Engineer: The target is an ArnR1-like winged helix-turn-helix domain-containing protein from Nitrososphaerota.

Target sequence: MRNRQKDEIMRDILYSAQGGAGITKIMFHAYLTHGQAKEYTQLLIKSGLLEQDLETGSLRQFRTTPKGIEYLGAVERMSDMLAIETRRAAKPDDASPLSLL

Starting minibinder sequence: MPASLSSEDRRQALYAELYRRLREQRGSGLSEEILDEGFEEFDEVWDATGSDEEARRFIARFVR

This is the structural model for those sequences.
């Protein structure tokens, strides 16, 4: 894949924010510019996948919601299907000359 | 700078420097407004120049 799709970026953000993450951690872990991090965090909050913690007197903290955790699980299942599909379709048995037609 | 470091790798490293210096300067007084302004202005300098020297000069001015 030459560049990341939006869903891959959203997954990376949600992974990094599971235990709580400030904007800087999100930028580093998801490899984003500041503008991208602001755009994606707002999208994820609007979608209910991410929330902002209300910590007194501190910088903004983002935390993946239960819905966001469910989203990550769904993405992982879809990704696993693709990997299993590739492996199972190519039965790796070089000791057999492929059924000997 | 090693040839293997991309422009985005260098941007990320300089973000860390800007953030570290802001935390040291302001401690618990660091606001979201200052942080947003700092990163936004940093990106303007970086997008225009791609220069580590110019970015570090900006950081020095901004944190001052």
């Amino acid at each position: 894949m030459r560049n990341r799709q939006k869903d891959e970026i959203m997954r990376d953000i949600l992974y990094s924010a599971q235990g709580g993450a400030g904007i800087t951690k999100i930028m580093f872990h998801a490899y984003l510019t500041h503008g991208q991090a602001k755009e994606y965090t707002q999208l994820l909050i609007k979608s209910g996948l991410l929330e902002q913690d209300l910590e007194t007197g501190s910088l903004r903290q983002f935390r993946t919601t239960p819905k966001g955790i469910e989203y990550l699980g769904a993405v992982e299942r879809m990704s696993d299907m693709l990997a299993i599909e590739t492996r199972r379709a190519a039965k790796p048995d070089d000791a057999s000359p492929l059924s000997l037609l | 700078m090693p040839a293997s470091l991309s422009s985005e790798d260098r941007r990320q490293a300089l973000y860390a420097e800007l953030y570290r210096r802001l935390r040291e300067q302001r401690g618990s007084g660091l606001s979201e407004e200052i942080l947003d302004e700092g990163f936004e202005e940093f990106d303007e300098v970086w997008d225009a120049t791609g220069s580590d020297e110019e970015a570090r000069r900006f950081i020095a001015r901004f944190v001052r």

Analyst: All structures and outcomes here are computed predictions, untested by experiment.

Engineer: What does D9E/Q12K do in the binder's first helix?

Analyst: It scores far below the start. Originally, Asp9 hydrogen-bonds to target Tyr31, while Gln12 lies against that tyrosine and bonds to the target's Leu32 backbone. The variant cannot be placed confidently, perhaps because longer side chains misalign these bonds.

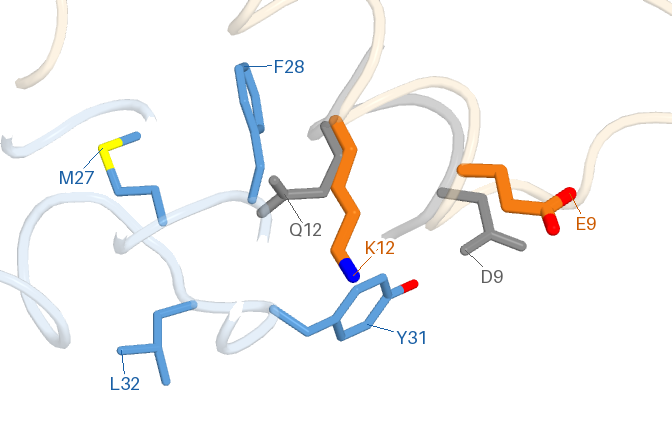
D9E/Q12K overlaid on the earlier pose, with old side chains gray, new ones orange, and target residues, including Tyr31 and Leu32, blue. Dashes in these pictures mark polar contacts in a single prediction; the discussion ignores those that don't recur across predictions.

Engineer: And L30F/E40I, in the loop and second helix?

Analyst: Predicted affinity decreases. Phe30 loses the leucine's faint contact with target Leu59. Ile40 rests more fully on target His34 than the glutamate does, but binder Asp36 loses its salt bridge to target Arg60, which may outweigh the added packing.

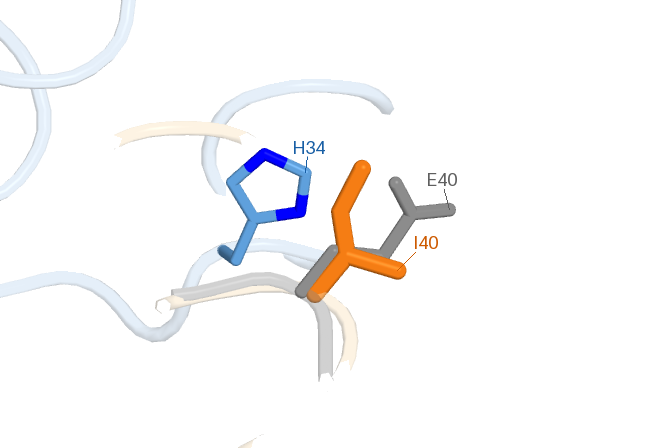
E40I beside target His34, with the old binder overlaid on the new pose.

Engineer: How does Y15N/D43R fare?

Analyst: It comes out far behind, with no reliable placement. Binder Tyr15 contacts target Met27, Phe28 and Thr33 and hydrogen-bonds to the His34 backbone, whereas Asp43 only grazes the target. Losing the broad aromatic ring is the likelier cause, though the changes are not separated.

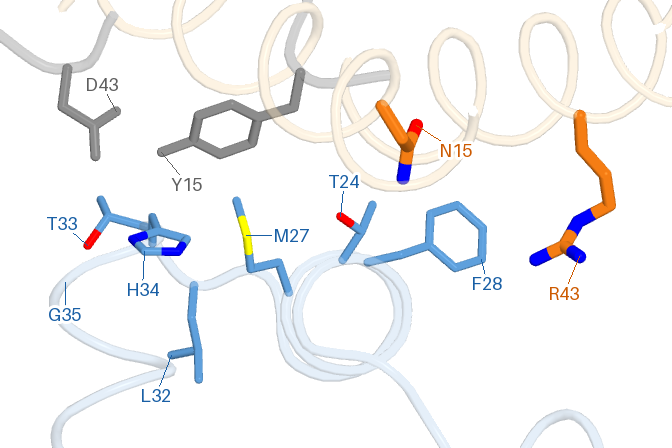
Y15N/D43R near target Met27, Phe28, Thr33 and His34.

Engineer: What about Y19K alone?

Analyst: The calculation strongly disfavors it. Tyr19, in the first helix, sits against target Thr24, and with lysine the binding arrangement is uncertain. A flexible, charged chain seems a poor substitute for the ring.

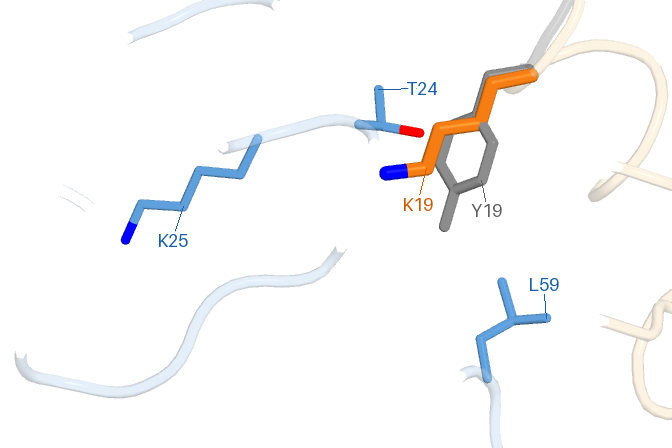
Y19K overlaid on the earlier pose, near target Thr24, Lys25 and Leu59.

Engineer: What happens with D36F in the second helix?

Analyst: It scores below the start. Asp36 hydrogen-bonds to target His34 and pairs with the charge of target Arg60. Phenylalanine can do neither, which may be why no dependable complex emerges.

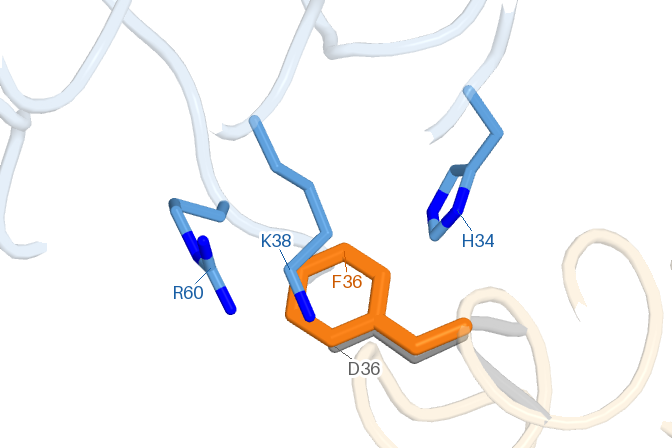
D36F overlaid on the earlier pose, near target His34, Lys38 and Arg60.

Engineer: And D36Y/E40N?

Analyst: Predicted affinity decreases sharply, and the new contacts are uncertain. Both changes remove acids near target His34, including the partner of target Arg60. This suggests the patch prefers negative charge, even over polar replacements.

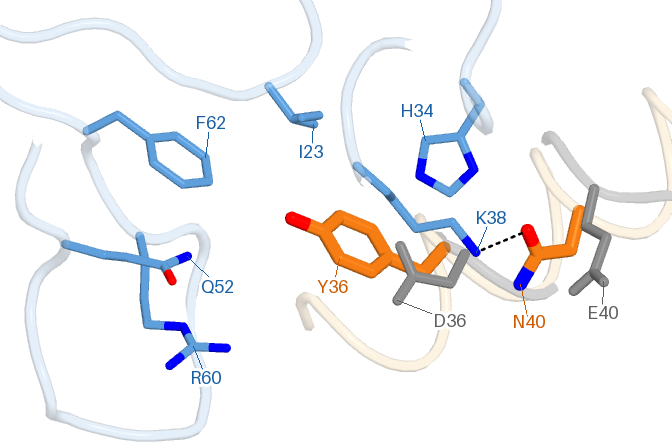
D36Y/E40N near target His34, Lys38 and Arg60.

Engineer: What does F39W give?

Analyst: It comes out behind in the prediction. Phe39, in the second helix, nestles against target Met27 and His34. Tryptophan may be too bulky there, though its placement is too doubtful to show a clash.

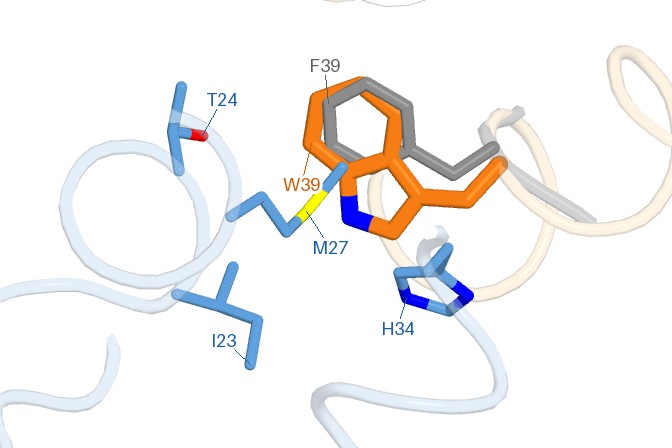
F39W overlaid on the earlier pose, near target Met27 and His34.

Engineer: Back in the first helix, how about E8I/A16E?

Analyst: The pair is disfavored. Ile8 gives up the glutamate's contact with target Tyr31 and only brushes target Arg2, while binder Arg11 leaves target Thr33. Glu16 still meets target Phe28, although a charge may suit that nonpolar ring less than alanine does.

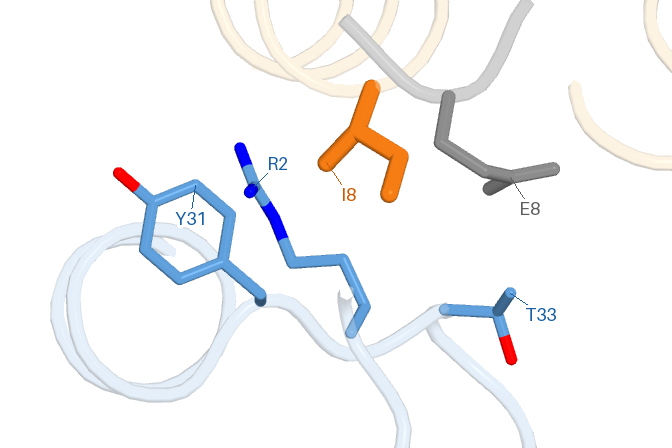
E8I with target Arg2, Tyr31 and Thr33.

Engineer: Where does Y15K/L30S land?

Analyst: It scores far below the start, without a trustworthy pose. Binder Leu30 has little contact to lose, so I suspect lysine fails to replace Tyr15's ring across target Met27 and Phe28. Again, the tyrosine change is not isolated.

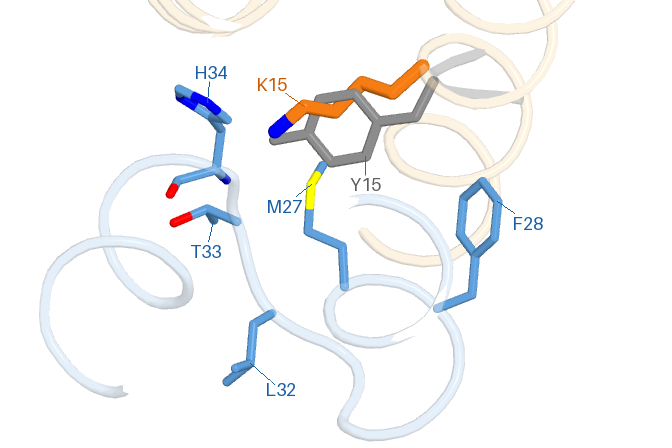
Y15K overlaid on the earlier pose, near target Met27, Phe28 and His34.

Engineer: And R11H/F39M?

Analyst: That variant falls far behind in the prediction. It alters both Arg11's contact with target Thr33 and Phe39's with target Met27 and His34. The resulting geometry is unclear, and either change could be responsible.

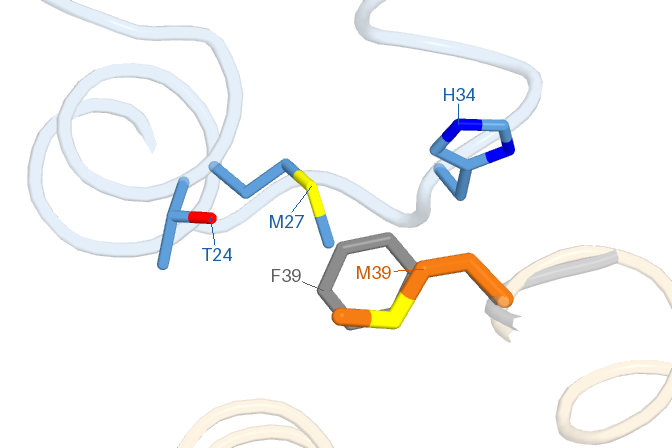
F39M overlaid on the earlier pose, near target Thr24, Met27 and His34.

Engineer: What about S31A in the loop?

Analyst: Predicted affinity drops steeply, and the binder has no assured position. Ser31 only skims target Leu59, so contacts don't explain this. Serine can cap the beginning of a helix, but that role here is a guess.

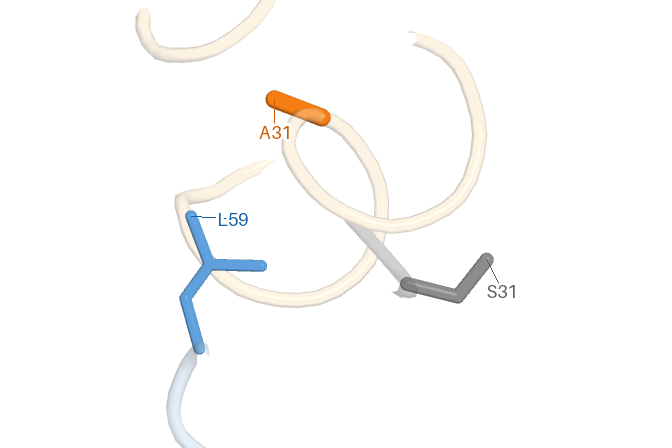
S31A overlaid on the earlier pose, beside target Leu59.

Engineer: How does F39L/E40L do?

Analyst: It scores below the start, which remains the running best. The pair trims the side chain against target Met27 and removes an acid near target His34. With no reliable structure, I cannot apportion the loss.

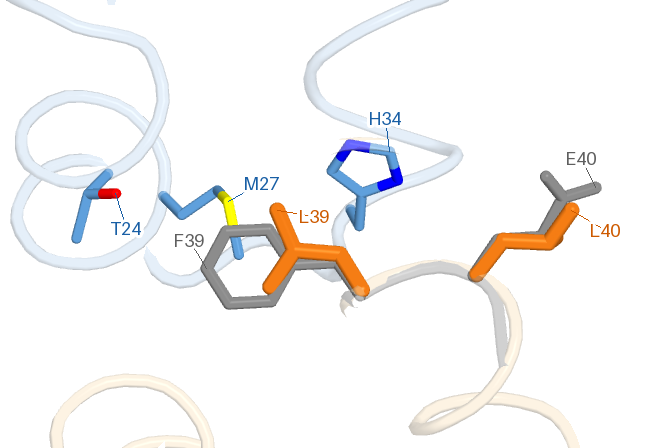
F39L/E40L overlaid on the earlier pose, near target Met27 and His34.

Engineer: And E8Q/E40D?

Analyst: It comes out far ahead in the prediction and becomes the running best. Gln8 keeps the contact with target Tyr31. Where Glu40 hardly meets target His34, Asp40 hydrogen-bonds to it and forms a salt bridge with target Lys38. Binder Tyr15 also gains contact with His34, and binder Glu32 makes a backbone bond with target Ser58. The shorter acid seems better positioned, but Gln8 may contribute too.

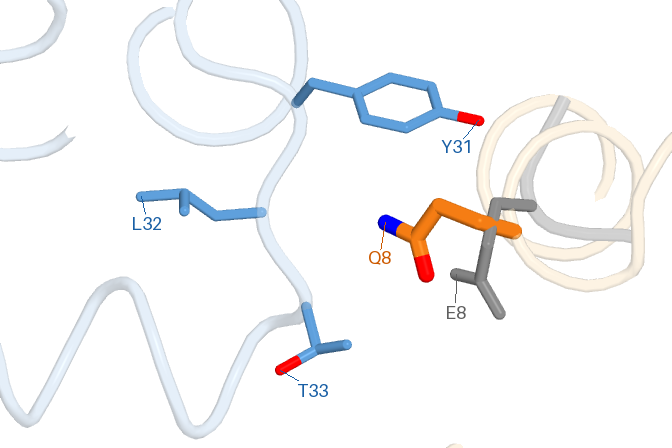
E8Q near target Tyr31, Leu32 and Thr33.

Engineer: Building on that, what does D9M/S31Y do?

Analyst: It is heavily disfavored. Met9 loses the aspartate's hydrogen bonds to target Tyr31 and finds no lasting partner. Tyr31 of the binder now leans on target Ser58, and binder Leu35 on target Leu59, apparently without compensating. Losing the serine may matter too, as with S31A.

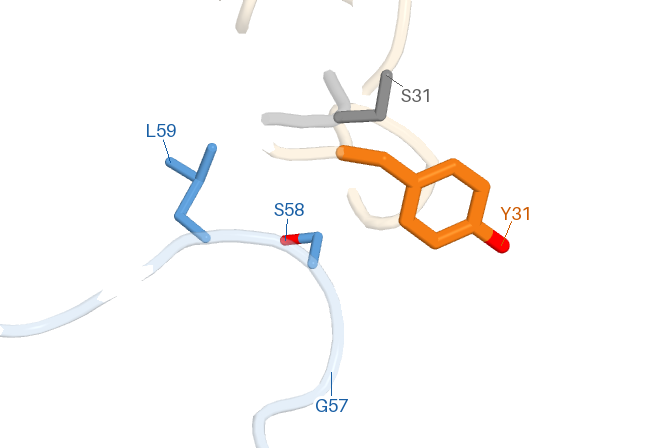
Binder S31Y near target Gly57, Ser58 and Leu59.

Engineer: And G29R, also in the loop?

Analyst: It scores about level with the running best and is not kept. Neither glycine nor arginine steadily engages the target here, which may explain the tolerance, although binder Leu30 gains contact with target Leu59.

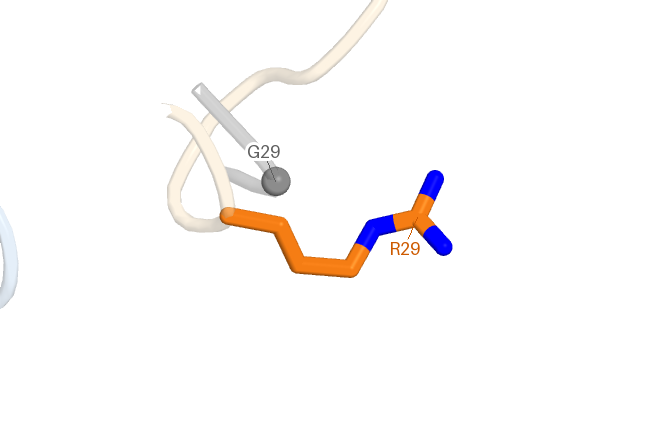
G29R, with no target residue close enough to draw.

Engineer: What comes of Q8K/D9A?

Analyst: Predicted affinity decreases. Lys8 stays against target Tyr31 and adds a hydrogen bond to its backbone. Ala9 keeps its own backbone bond to that tyrosine but loses the aspartate's side-chain bond, plausibly the more valuable one.

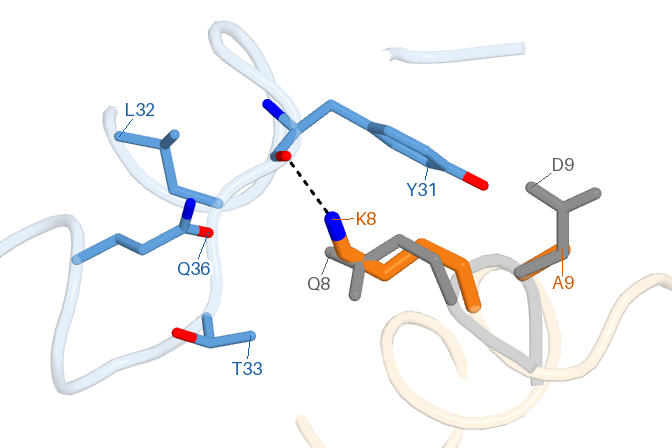
Q8K/D9A near target Tyr31, Leu32, Thr33 and Gln36.

Engineer: How about Y19Q?

Analyst: It scores far below the running best. Gln19 keeps contact with target Thr24 and adds a hydrogen bond to it. Elsewhere, binder Gln12 reaches target Phe28, while binder Glu32 loses its bond to target Ser58. As with lysine, a polar chain seems unable to replace the aromatic surface.

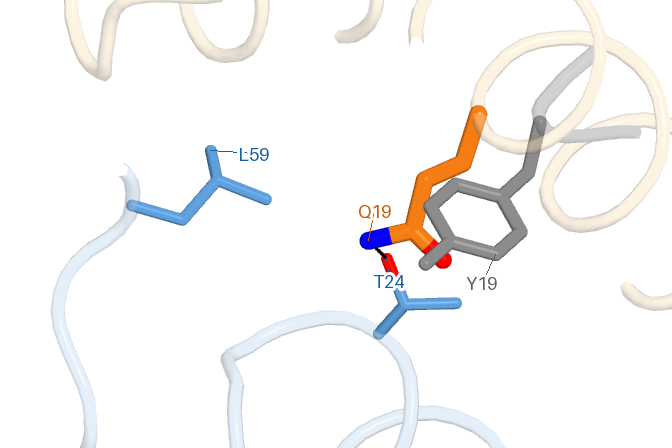
Y19Q beside target Thr24 and Leu59.

Engineer: And D9S/Y19E?

Analyst: The calculation disfavors it. Ser9 preserves the hydrogen bonding to target Tyr31, and Glu19 touches and bonds to target Thr24. Binder Gln12 shifts from target Tyr31 to Phe28. The missing ring at position 19 may again be the cost, though the pair leaves that unproven.

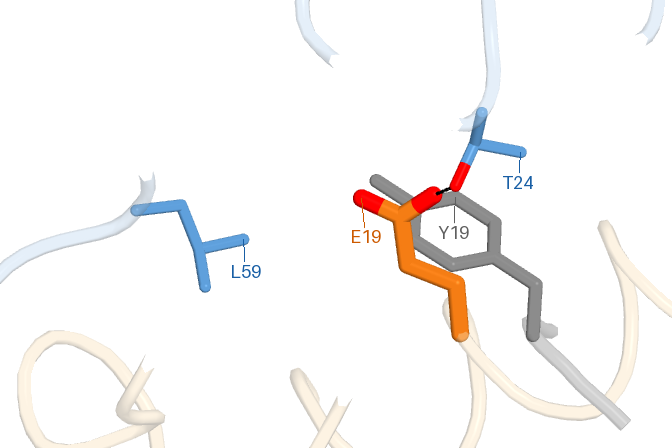
Y19E beside target Thr24 and Leu59.

Engineer: What does F39L do alone?

Analyst: Predicted affinity increases, making this the running best. Leu39 keeps the phenylalanine's contacts with target Met27 and His34. Binder Leu35 now meets target Thr24 and Leu59, and binder Leu30 also reaches Leu59, though Glu32's bond to target Ser58 goes. A compact branched side chain may let the helix settle closer. The earlier F39L/E40L loss could therefore reflect Leu40 or the different background.

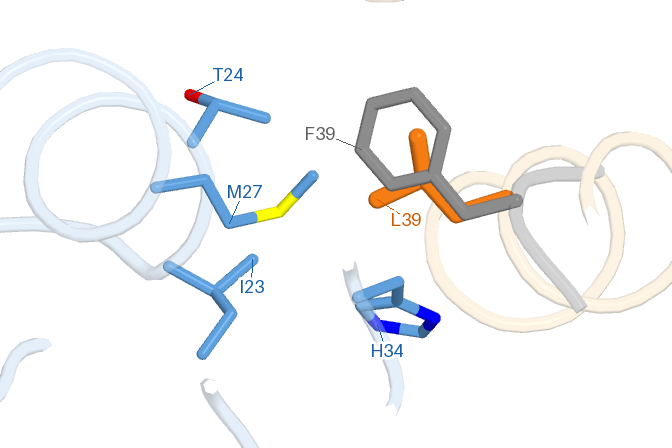
F39L near target Ile23, Thr24, Met27 and His34.

Engineer: Which design is best overall?

Analyst: The one carrying E8Q/F39L/E40D, which scores far above the start and has a confidently predicted interface.

Final sequence: MPASLSSQDRRQALYAELYRRLREQRGSGLSEEILDEGLDEFDEVWDATGSDEEARRFIARFVR

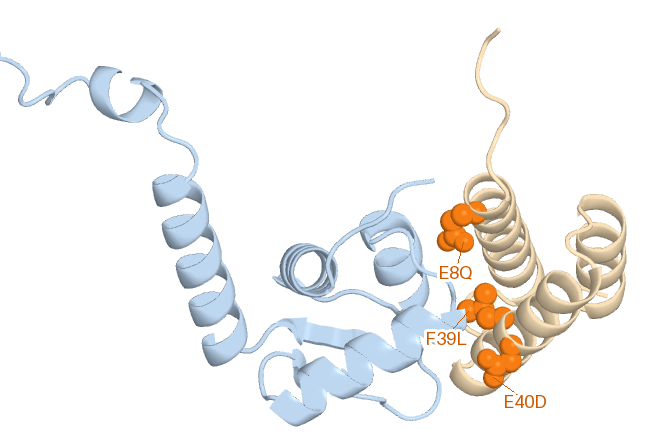
The final complex, with the target pale blue, the binder pale orange and the E8Q/F39L/E40D side chains as orange spheres.

Engineer: What does this target want from a binder?

Analyst: In the first helix, the predictions favor polar Gln8, Asp9 and Gln12 around target Tyr31, followed by aromatic rings: Tyr15 across target Met27, Thr33 and His34, and Tyr19 against target Thr24 and Leu59.

In the second helix, they favor short acids, with Asp36 and Asp40 both paired to target Lys38 in the final model and Asp40 bonded to target His34. Binder Glu32 holds the target's Arg60 backbone. Leucines supply the nonpolar fit, with binder Leu39 against target Met27 and His34, and binder Leu30 and Leu35 around target Leu59.

The predictions argue against swapping either tyrosine for a nonaromatic polar residue, putting a ring at binder position 36, enlarging position 39 or replacing loop Ser31. An added hydrogen bond seems to help only when the surrounding fit survives.